Mutating a nanobody against a Geminicoccus response regulator

The starting design is a nanobody (VHH) that sits across the helices and an adjoining strand of a response regulator from Geminicoccus. Structures and effects on binding are all computed rather than measured.

Target sequence: MTLGSAELVILLVEDDPIILLDTSMTLHRLGAGRVDAALTLAEAEAFVNRQRPTVAVMDIELRDGTSFPLADRLQREGTACVFTTGHGAELPIPPDLKDLPIIAKPYDPEQLLLVLKPYLDRKAS

Starting nanobody: DVQLVESGGGLVQPGGSLRLSCAASESISGSYDMAWYRQGPGEQRELVAVILSLGSTVYADSVKGRFTISRDNAKNMVYLLMSNLRPEDTAVYYCNRLFYEPWGQGTQVTVSS

The predicted pose of the binder on its target:
Amino acid sequence: MTLGSAELVILLVEDDPIILLDTSMTLHRLGAGRVDAALTLAEAEAFVNRQRPTVAVMDIELRDGTSFPLADRLQREGTACVFTTGHGAELPIPPDLKDLPIIAKPYDPEQLLLVLKPYLDRKAS
Amino acid sequence: DVQLVESGGGLVQPGGSLRLSCAASESISGSYDMAWYRQGPGEQRELVAVILSLGSTVYADSVKGRFTISRDNAKNMVYLLMSNLRPEDTAVYYCNRLFYEPWGQGTQVTVSS
């Protein structure tokens, strides 16, 4: 099973352009039909105001703030959320978000696929 | 199927400027990450600039501050404005969806005194 060419919309939020491009390449190789990549929380929020992604992969800390408010909003709206983090250090994750998957950077394609696989098995129609 | 046609290359002196154009056969520039690549003589193709679907841009270190990628969604066009060109910028330039395999003919840029 690949991510396919269906209207499966992945929002990727990552402020490091090298990591963003590498992750976007990985998602395309896994067969993602659409990846919308944001370098800032403001860009990600503008996207979410207009449409709902199927799944969001978000760095916890970005230059313009943490992704916690956006993740909280997306979770309440029914969007699956996955966090990424640049360090294995302890982070004060809000209680409502503590059960979300977290992937430490640097990660490889197999880690990303494993975390996203439950969403790959969903049938959109 | 989307077809991409590059144009705007040519011969230019060092320090000069060129604007490359990439015409898409259908409206994909606003829905996809688009990129310019280049391939110099005897070199591998390398990524030069990216414009993401959400509007942010990313540049190779070798061109930062000199090149600007942009797009015009109404015209299905992607552009690369190249300034302060140097001999090492000599290459065939290609436009494509980021990480997409089929390549067009490209457009030759030659920077020579």
């Amino acid at each position: 099973m690949t991510l396919g060419s269906a209207e499966l919309v992945i929002l990727l939020v990552e402020d490091d352009p090298i990591i963003l491009l590498d992750t976007s390449m990985t998602l395309h190789r896994l067969g993602a039909g659409r990846v919308d990549a944001a370098l800032t929380l403001a860009e990600a929020e503008a996207f979410v105001n207009r449409q709902r992604p199927t799944v969001a992969v978000m760095d916890i800390e970005l230059r313009d703030g943490t992704s916690f408010p956006l993740a909280d909003r997306l979770q309440r709206e029914g969007t699956a959320c996955v966090f990424t983090t640049g360090h294995g250090a302890e982070l004060p994750i809000p209680p409502d978000l503590k059960d979300l998957p977290i992937i430490a950077k640097p990660y490889d394609p197999e880690q990303l696929l494993l975390v996203l696989k439950p969403y790959l098995d969903r049938k959109a129609s | 199927d989307v077809q991409l046609v590059e144009s705007g290359g040519g011969l230019v002196q060092p320090g000069g400027s060129l604007r490359l154009s990439c015409a898409a056969s259908e409206s994909i520039s606003g829905s996809y990450d688009m990129a310019w690549y280049r391939q110099g003589p005897g070199e591998q193709r390398e990524l030069v600039a990216v414009i993401l679907s959400l509007g942010s841009t990313v540049y190779a270190d070798s061109v930062k501050g000199r090149f600007t990628i942009s797009r015009d969604n109404a015209k299905n066009m992607v552009y690369l404005l190249m300034s302060n060109l140097r001999p090492e910028d000599t290459a065939v330039y290609y436009c494509n969806r980021l990480f997409y395999e089929p390549w067009g003919q490209g457009t030759q840029v030659t920077v020579s005194s």

Numbering runs sequentially along each chain, without an antibody scheme, and every mutation is in the nanobody. CDR2 makes most of the initial contacts: Val50, Leu52 and Val58 cover target Pro17, Leu20, Leu21 and Ala37, while Ser53 and Ser56 hydrogen-bond to target Asp36 and Glu43, respectively. In CDR3, Phe99 rests on target Ser24 and Met25.

Step 1. Leu54→Gln/Arg97→Leu replaces a CDR2 leucine lying on target Asp36, Ala37, Ala38 and Phe47, and a CDR3 arginine with no stable contact. The pair outperforms the start in silico and becomes the running best. The pose shifts: Gln54 meets target Glu43 and Ala46, Leu97 stays unengaged, and CDR1 reaches target Arg34, while Ser53 loses its hydrogen bond. Glutamine may suit this partly polar patch, but neither mutation is tested alone.

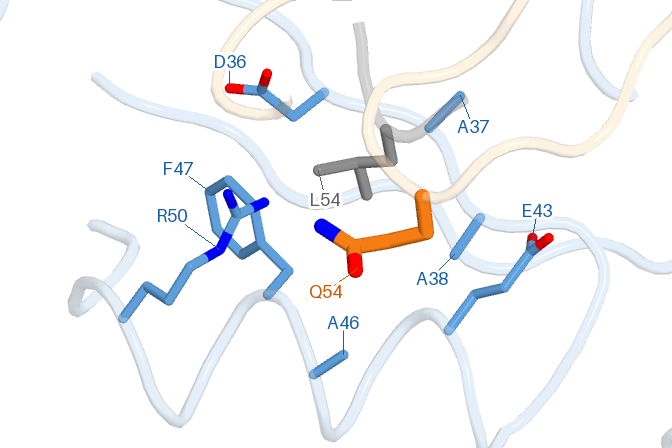
Leu54→Gln near target Asp36, Glu43, Ala46 and Phe47, with the old side chain gray, the new one orange and target residues blue. These views use one predicted model apiece and draw its polar contacts as dashes; a bond that most other predictions lack is treated as absent in the text.

Step 2. Val58→Ile enlarges a CDR2 side chain touching target Pro17 and Leu21. This outperforms the running best in silico and is carried forward. Ile58 keeps both contacts and adds target Leu39, so the extra carbon probably fills the hydrophobic patch better.

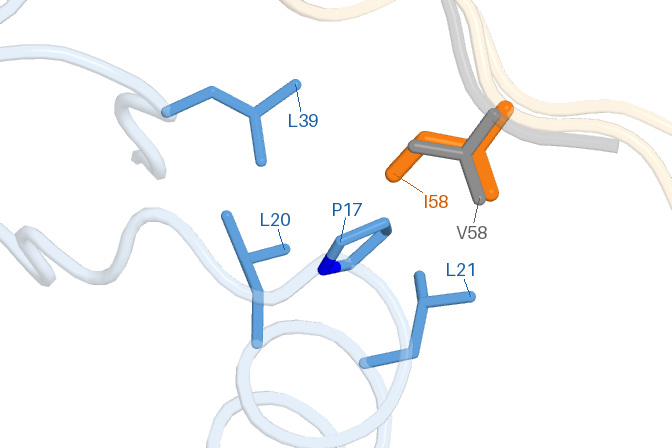
Val58→Ile beside target Pro17, Leu20, Leu21 and Leu39.

Step 3. Ser31→Ile/Leu97→Arg changes a CDR1 residue whose backbone bonds to target Arg34, and reverts the unengaged position 97. The variant performs about level with the running best and is not kept. Ile31 retains the bond, which needs no particular side chain, and Arg97 only grazes target Arg34.

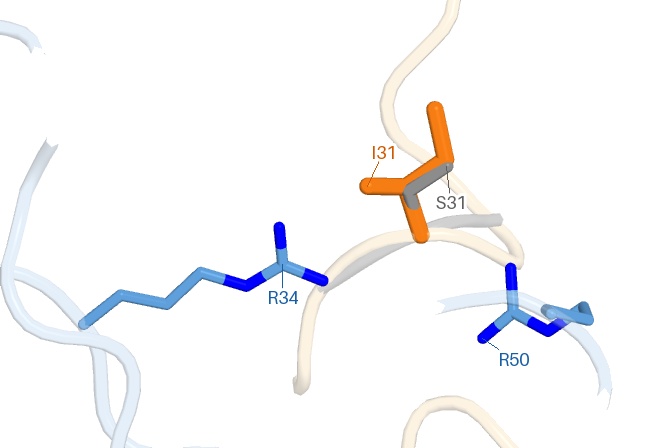
Ser31→Ile near target Arg34 and Arg50.

Step 4. Gly30→Ser adds a side chain at a CDR1 position with no lasting contact. The prediction hardly moves, and glycine stays. Ser30 just brushes target Arg50, apparently too lightly to matter.

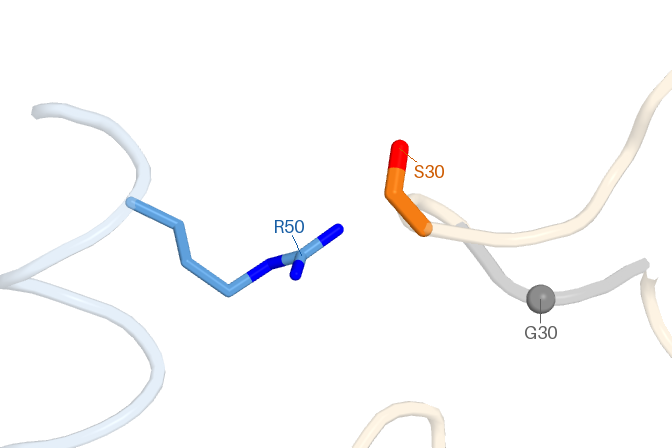
Gly30→Ser near target Arg50, with the old binder laid onto the new pose.

Step 5. Tyr32→Asn removes a CDR1 ring that leans on target Leu3 and Arg34. In silico this roughly matches the running best, which stands. Asn32 makes only a glancing contact with target Asp36, suggesting that the ring's packing contributes little.

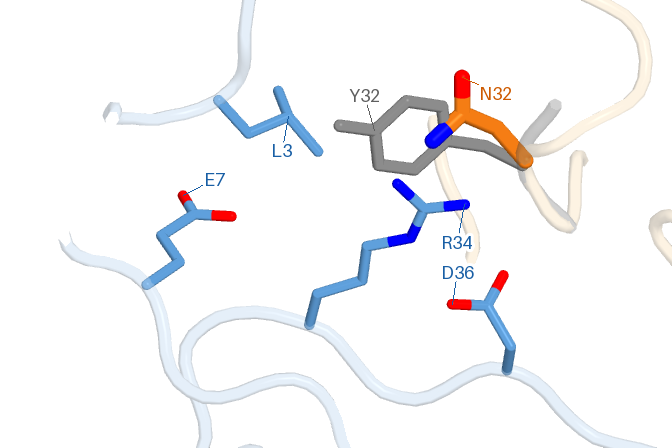
Tyr32→Asn among target Leu3, Glu7, Arg34 and Asp36.

Step 6. Asp33→Asn neutralizes a CDR1 residue that sits near the like charge of target Asp36 and hydrogen-bonds to the backbone of target Ala37. It underperforms in silico and is dropped. Asn33 bonds to the backbone of target Val35 instead. The original bond may be worth more than relief from the repulsion.

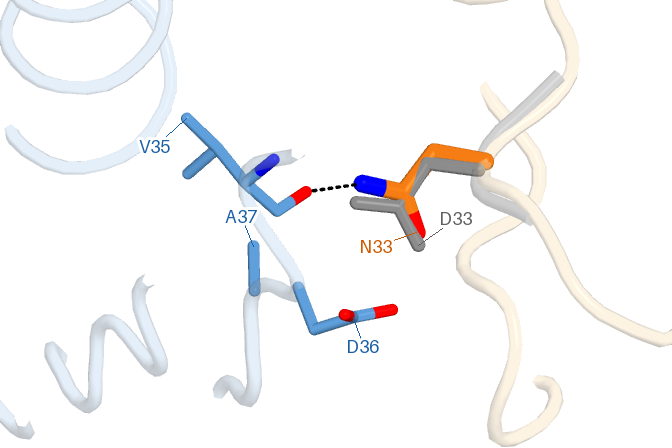
Asp33→Asn beside target Val35, Asp36 and Ala37.

Step 7. Phe99→His/Pro102→Ile alters two CDR3 residues: the phenylalanine now covers target Leu21, Ser24, Met25 and His28, and the proline skims target Met1. The pair underperforms by a wide margin in silico. His99 contacts and hydrogen-bonds to target His28 and Val35, and Ile102 settles against target Met1. Position 99, Leu47 and Leu98 all leave target Leu21, though Val50 gains it. Lost hydrophobic cover is a plausible cause, but the two mutations cannot be separated.

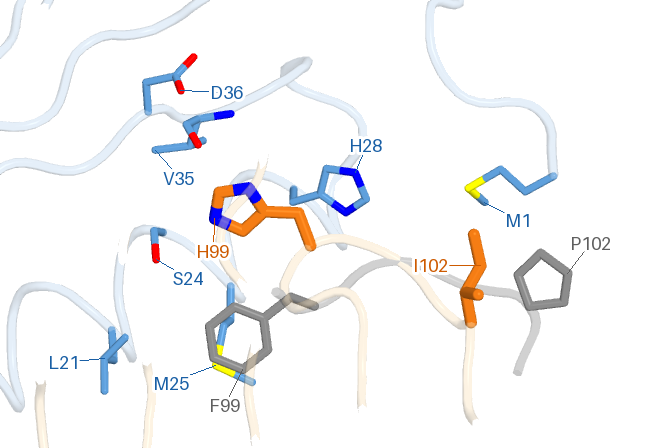
Phe99→His/Pro102→Ile with target Met1, Leu21, Met25, His28 and Val35.

Step 8. Asp33→Glu/Gln54→Ala lengthens the acid bonded to target Ala37 and trims the glutamine lying on target Glu43 and Ala46. Relative to the running best, it underperforms in silico. Glu33 keeps the backbone bond and packs against target Ala37, while Ala54 reaches only target Glu43. Either the longer acid or the reduced packing could be responsible.

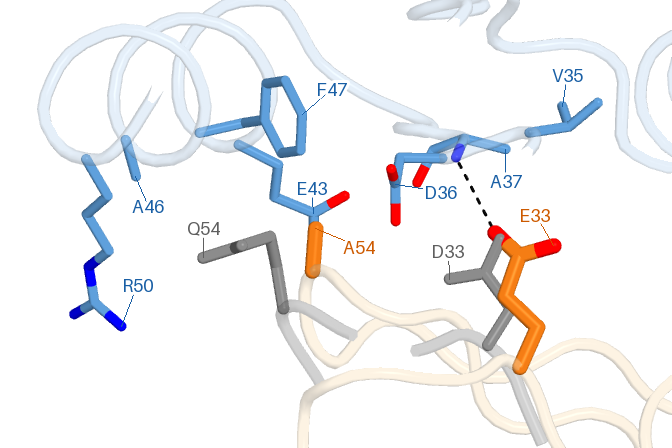
Asp33→Glu/Gln54→Ala near target Asp36, Ala37, Glu43 and Ala46.

Step 9. Leu52→Trp/Tyr100→Phe changes a CDR2 leucine on target Ala37 and Leu39, and a CDR3 tyrosine that touches target Met1 and His28 and bonds to the backbone of target Gly33. The variant underperforms severely in silico, and no reliable binding mode emerges. Tryptophan may be too bulky, and phenylalanine lacks the hydrogen-bonding hydroxyl; either might contribute.

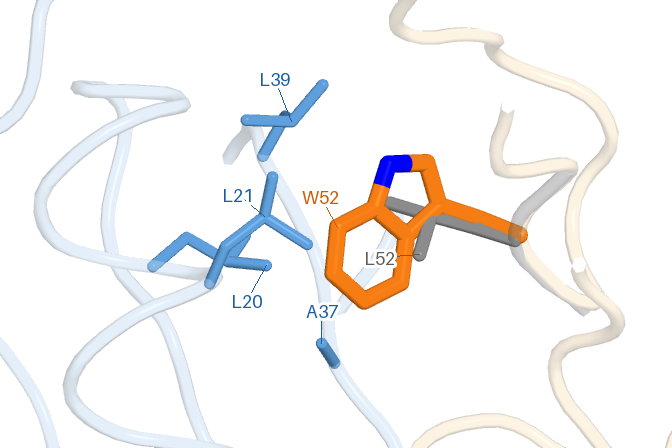
Leu52→Trp near target Leu20, Leu21, Ala37 and Leu39, with the variant laid onto the earlier design's pose.

Step 10. Ser56→Asp/Ile58→Val replaces the serine that touches target Leu39 and bonds to target Glu43, and shortens the isoleucine on target Pro17, Leu21 and Leu39. It heavily underperforms in silico, leaving the nanobody's placement uncertain. Valine supported a pose earlier, so suspicion falls on an aspartate facing the negative target Glu43, although that mutation is not isolated.

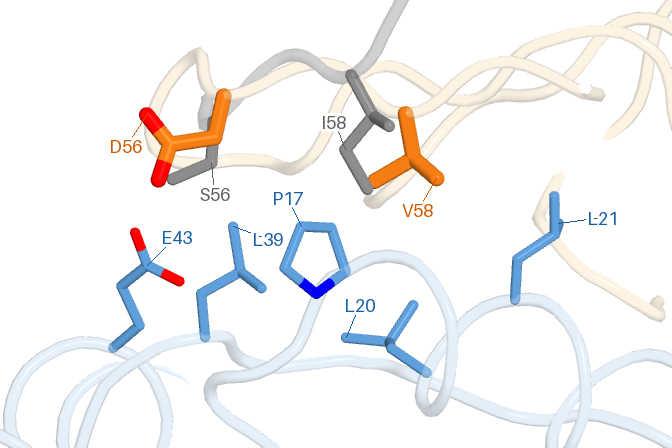
Ser56→Asp/Ile58→Val with target Pro17, Leu21, Leu39 and Glu43.

Step 11. Asp33→Tyr/Ser56→Tyr puts rings in place of the small residues bonded to target Ala37 and Glu43. The result is a large underperformance in silico, with no dependable pose. Crowding at one or both sites is a reasonable guess.

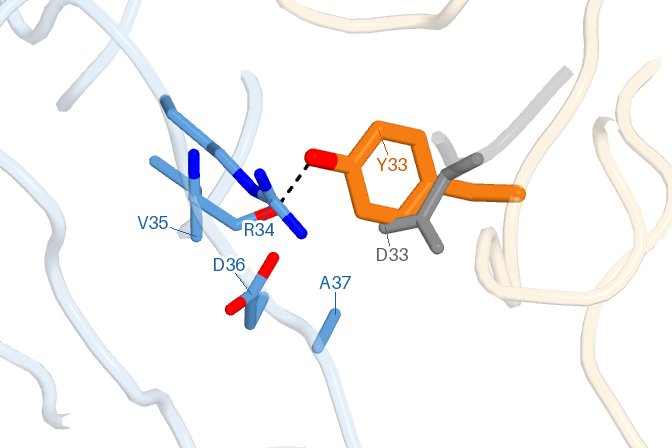
Asp33→Tyr beside target Arg34, Val35, Asp36 and Ala37.

Step 12. Leu52→Ile/Ile58→Leu swaps isomers at the positions covering target Ala37 and Leu39, and target Pro17, Leu21 and Leu39, respectively. This greatly underperforms the running best in silico, and the complex cannot be modelled with confidence. Size and hydrophobicity are unchanged, so branching probably matters at one position or both.

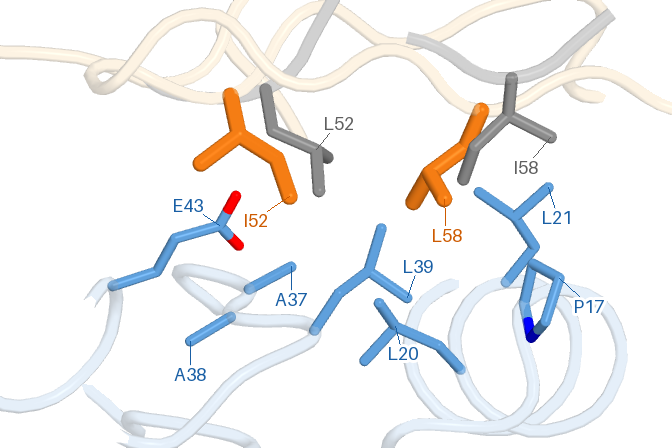
Leu52→Ile/Ile58→Leu over target Pro17, Leu21, Ala37 and Leu39.

Step 13. Leu52→Met/Tyr100→Gln revisits the leucine on target Ala37 and Leu39 and the tyrosine on target Met1, Gly33 and His28. In silico the pair underperforms badly and yields no convincing pose. Flexible chains may fit less snugly than the originals, but there are no contacts to confirm this.

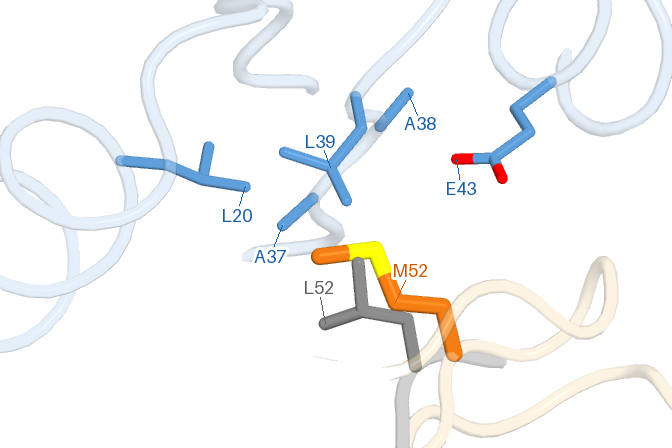
Leu52→Met near target Leu20, Ala37 and Leu39.

Step 14. Phe99→Tyr adds a hydroxyl to the ring on target Leu21, Ser24, Met25 and His28. It underperforms in silico, so phenylalanine remains. Tyr99 keeps that packing and gains hydrogen bonds to target Leu21 and His28, but Ser31 loses its bond to target Arg34. Accommodating the hydroxyl may nudge CDR1 out of place.

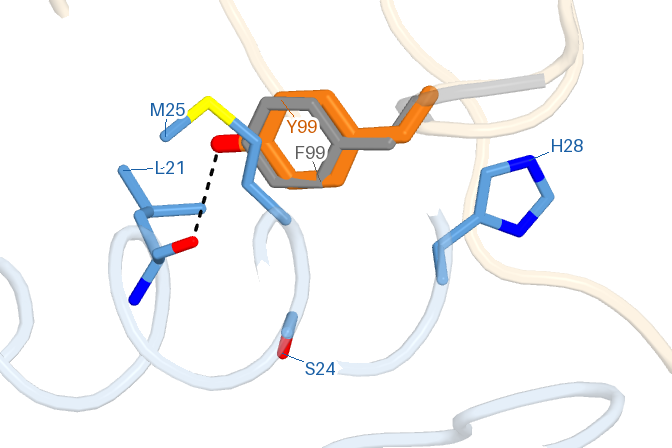
Phe99→Tyr against target Leu21, Ser24, Met25 and His28.

Step 15. Tyr32→Pro replaces the ring on target Leu3 and Arg34 with a residue that restricts the backbone. The variant outperforms in silico and takes over as the running best. Pro32 itself only grazes target Arg34 and Asp36. However, the backbones of Ser29 and Gly30 now bond to target Arg34 in place of Ser31, and Gly30 also bonds to target Gln51. Since asparagine here made no difference, the gain probably comes from reshaping the loop rather than removing tyrosine.

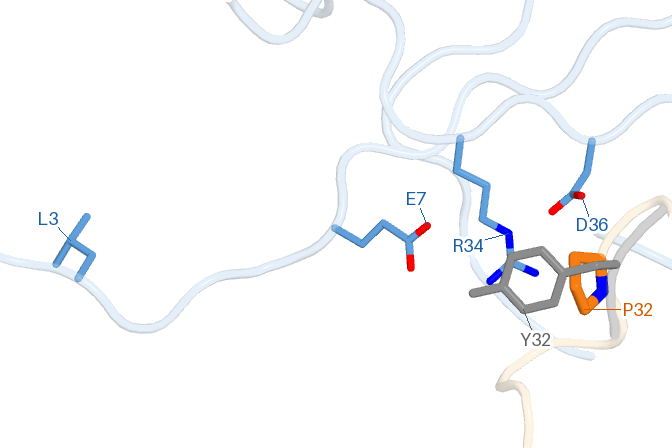
Tyr32→Pro among target Leu3, Glu7, Arg34 and Asp36.

Step 16. Ser53→His enlarges a CDR2 residue now resting on target Phe47. Against the new running best, it underperforms in silico. His53 keeps that contact and bonds to target Arg50, but the backbone bonds from Gly30 to target Gln51 and from Asp33 to target Asp36 disappear. The larger side chain seems to displace CDR1.

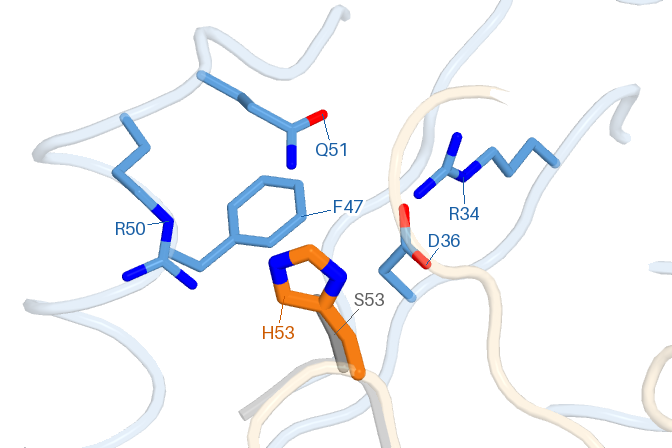
Ser53→His near target Asp36, Phe47, Arg50 and Gln51.

Step 17. Ser53→Leu offers target Phe47 a hydrophobic neighbor in place of the same serine. This underperforms sharply in silico. Leu53 touches target Phe47, but Asp33 again loses its backbone bond to target Asp36. Both substitutions point to limited room, though the contacts do not fully explain why leucine costs more.

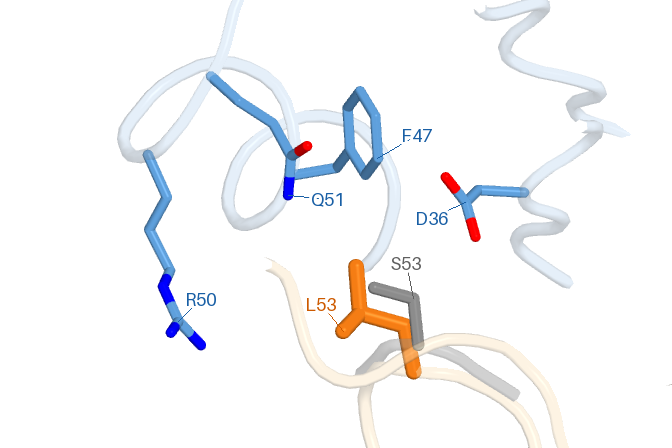
Ser53→Leu near target Asp36, Phe47, Arg50 and Gln51.

Step 18. Ile58→Trp/Phe99→Asn changes the isoleucine, now on target Pro17 and Leu21, and the ring spanning target Leu21, Ser24, Met25 and His28. The pair underperforms by a large margin in silico and is set aside. The nanobody shifts, with Trp58 on target Pro17 and Leu39 and Asn99 bonded to target Asp22. Both positions leave target Leu21, and Ser29 and Gly30 lose their bonds to target Arg34 and Gln51, which together probably explains the drop.

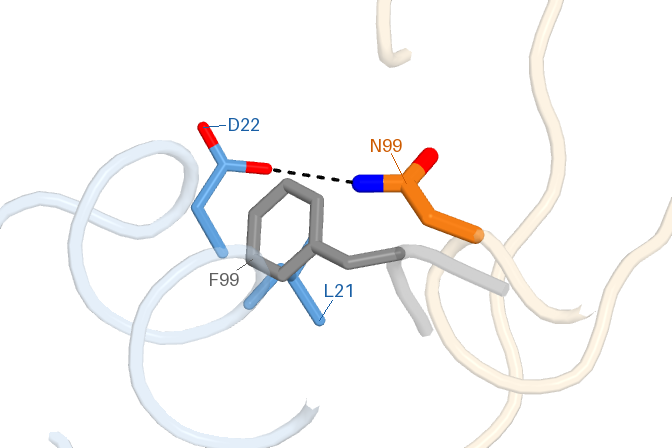
Phe99→Asn near target Leu21 and Asp22, with the old binder laid onto the new pose.

The overall best is the design from step 15, carrying Tyr32→Pro/Leu54→Gln/Val58→Ile/Arg97→Leu. It far outperforms the start in silico, and its interface is predicted with confidence.

Final nanobody: DVQLVESGGGLVQPGGSLRLSCAASESISGSPDMAWYRQGPGEQRELVAVILSQGSTIYADSVKGRFTISRDNAKNMVYLLMSNLRPEDTAVYYCNLLFYEPWGQGTQVTVSS

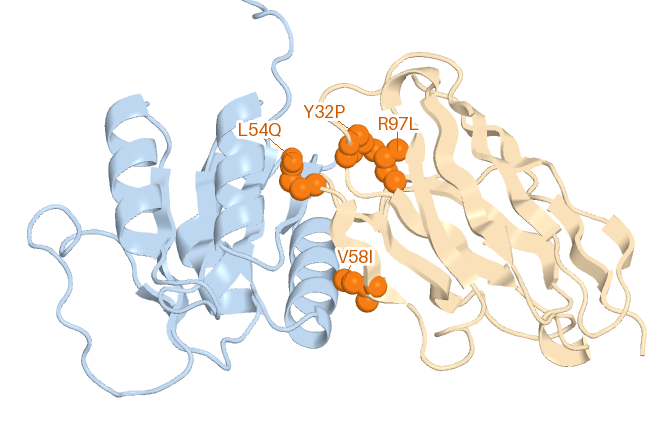
The whole final complex, with the target pale blue, the binder pale orange and side chains that differ from the start as orange spheres.

The predictions favor closely fitting hydrophobic cover over target Pro17, Leu20, Leu21, Met25, Ala37 and Leu39. The nanobody supplies it with framework Leu47, Leu52, Ile58 and the plain aromatic ring of Phe99. Around target Glu43 and Phe47, they favor neutral polar residues: small serines at 53 and 56 and, less certainly, glutamine at 54. In CDR1 they favor proline at 32, with Ser29 and Gly30 offering backbone bonds to target Arg34, Arg50 and Gln51, and aspartate at 33 despite the nearby target Asp36.

The predictions disfavor bulk at nanobody position 53 and polar groups at 99, even when these add hydrogen bonds. With evidence only from paired mutations, they also argue against replacing Leu52 or Tyr100, reshaping Ile58, or placing an acid or a ring at 56.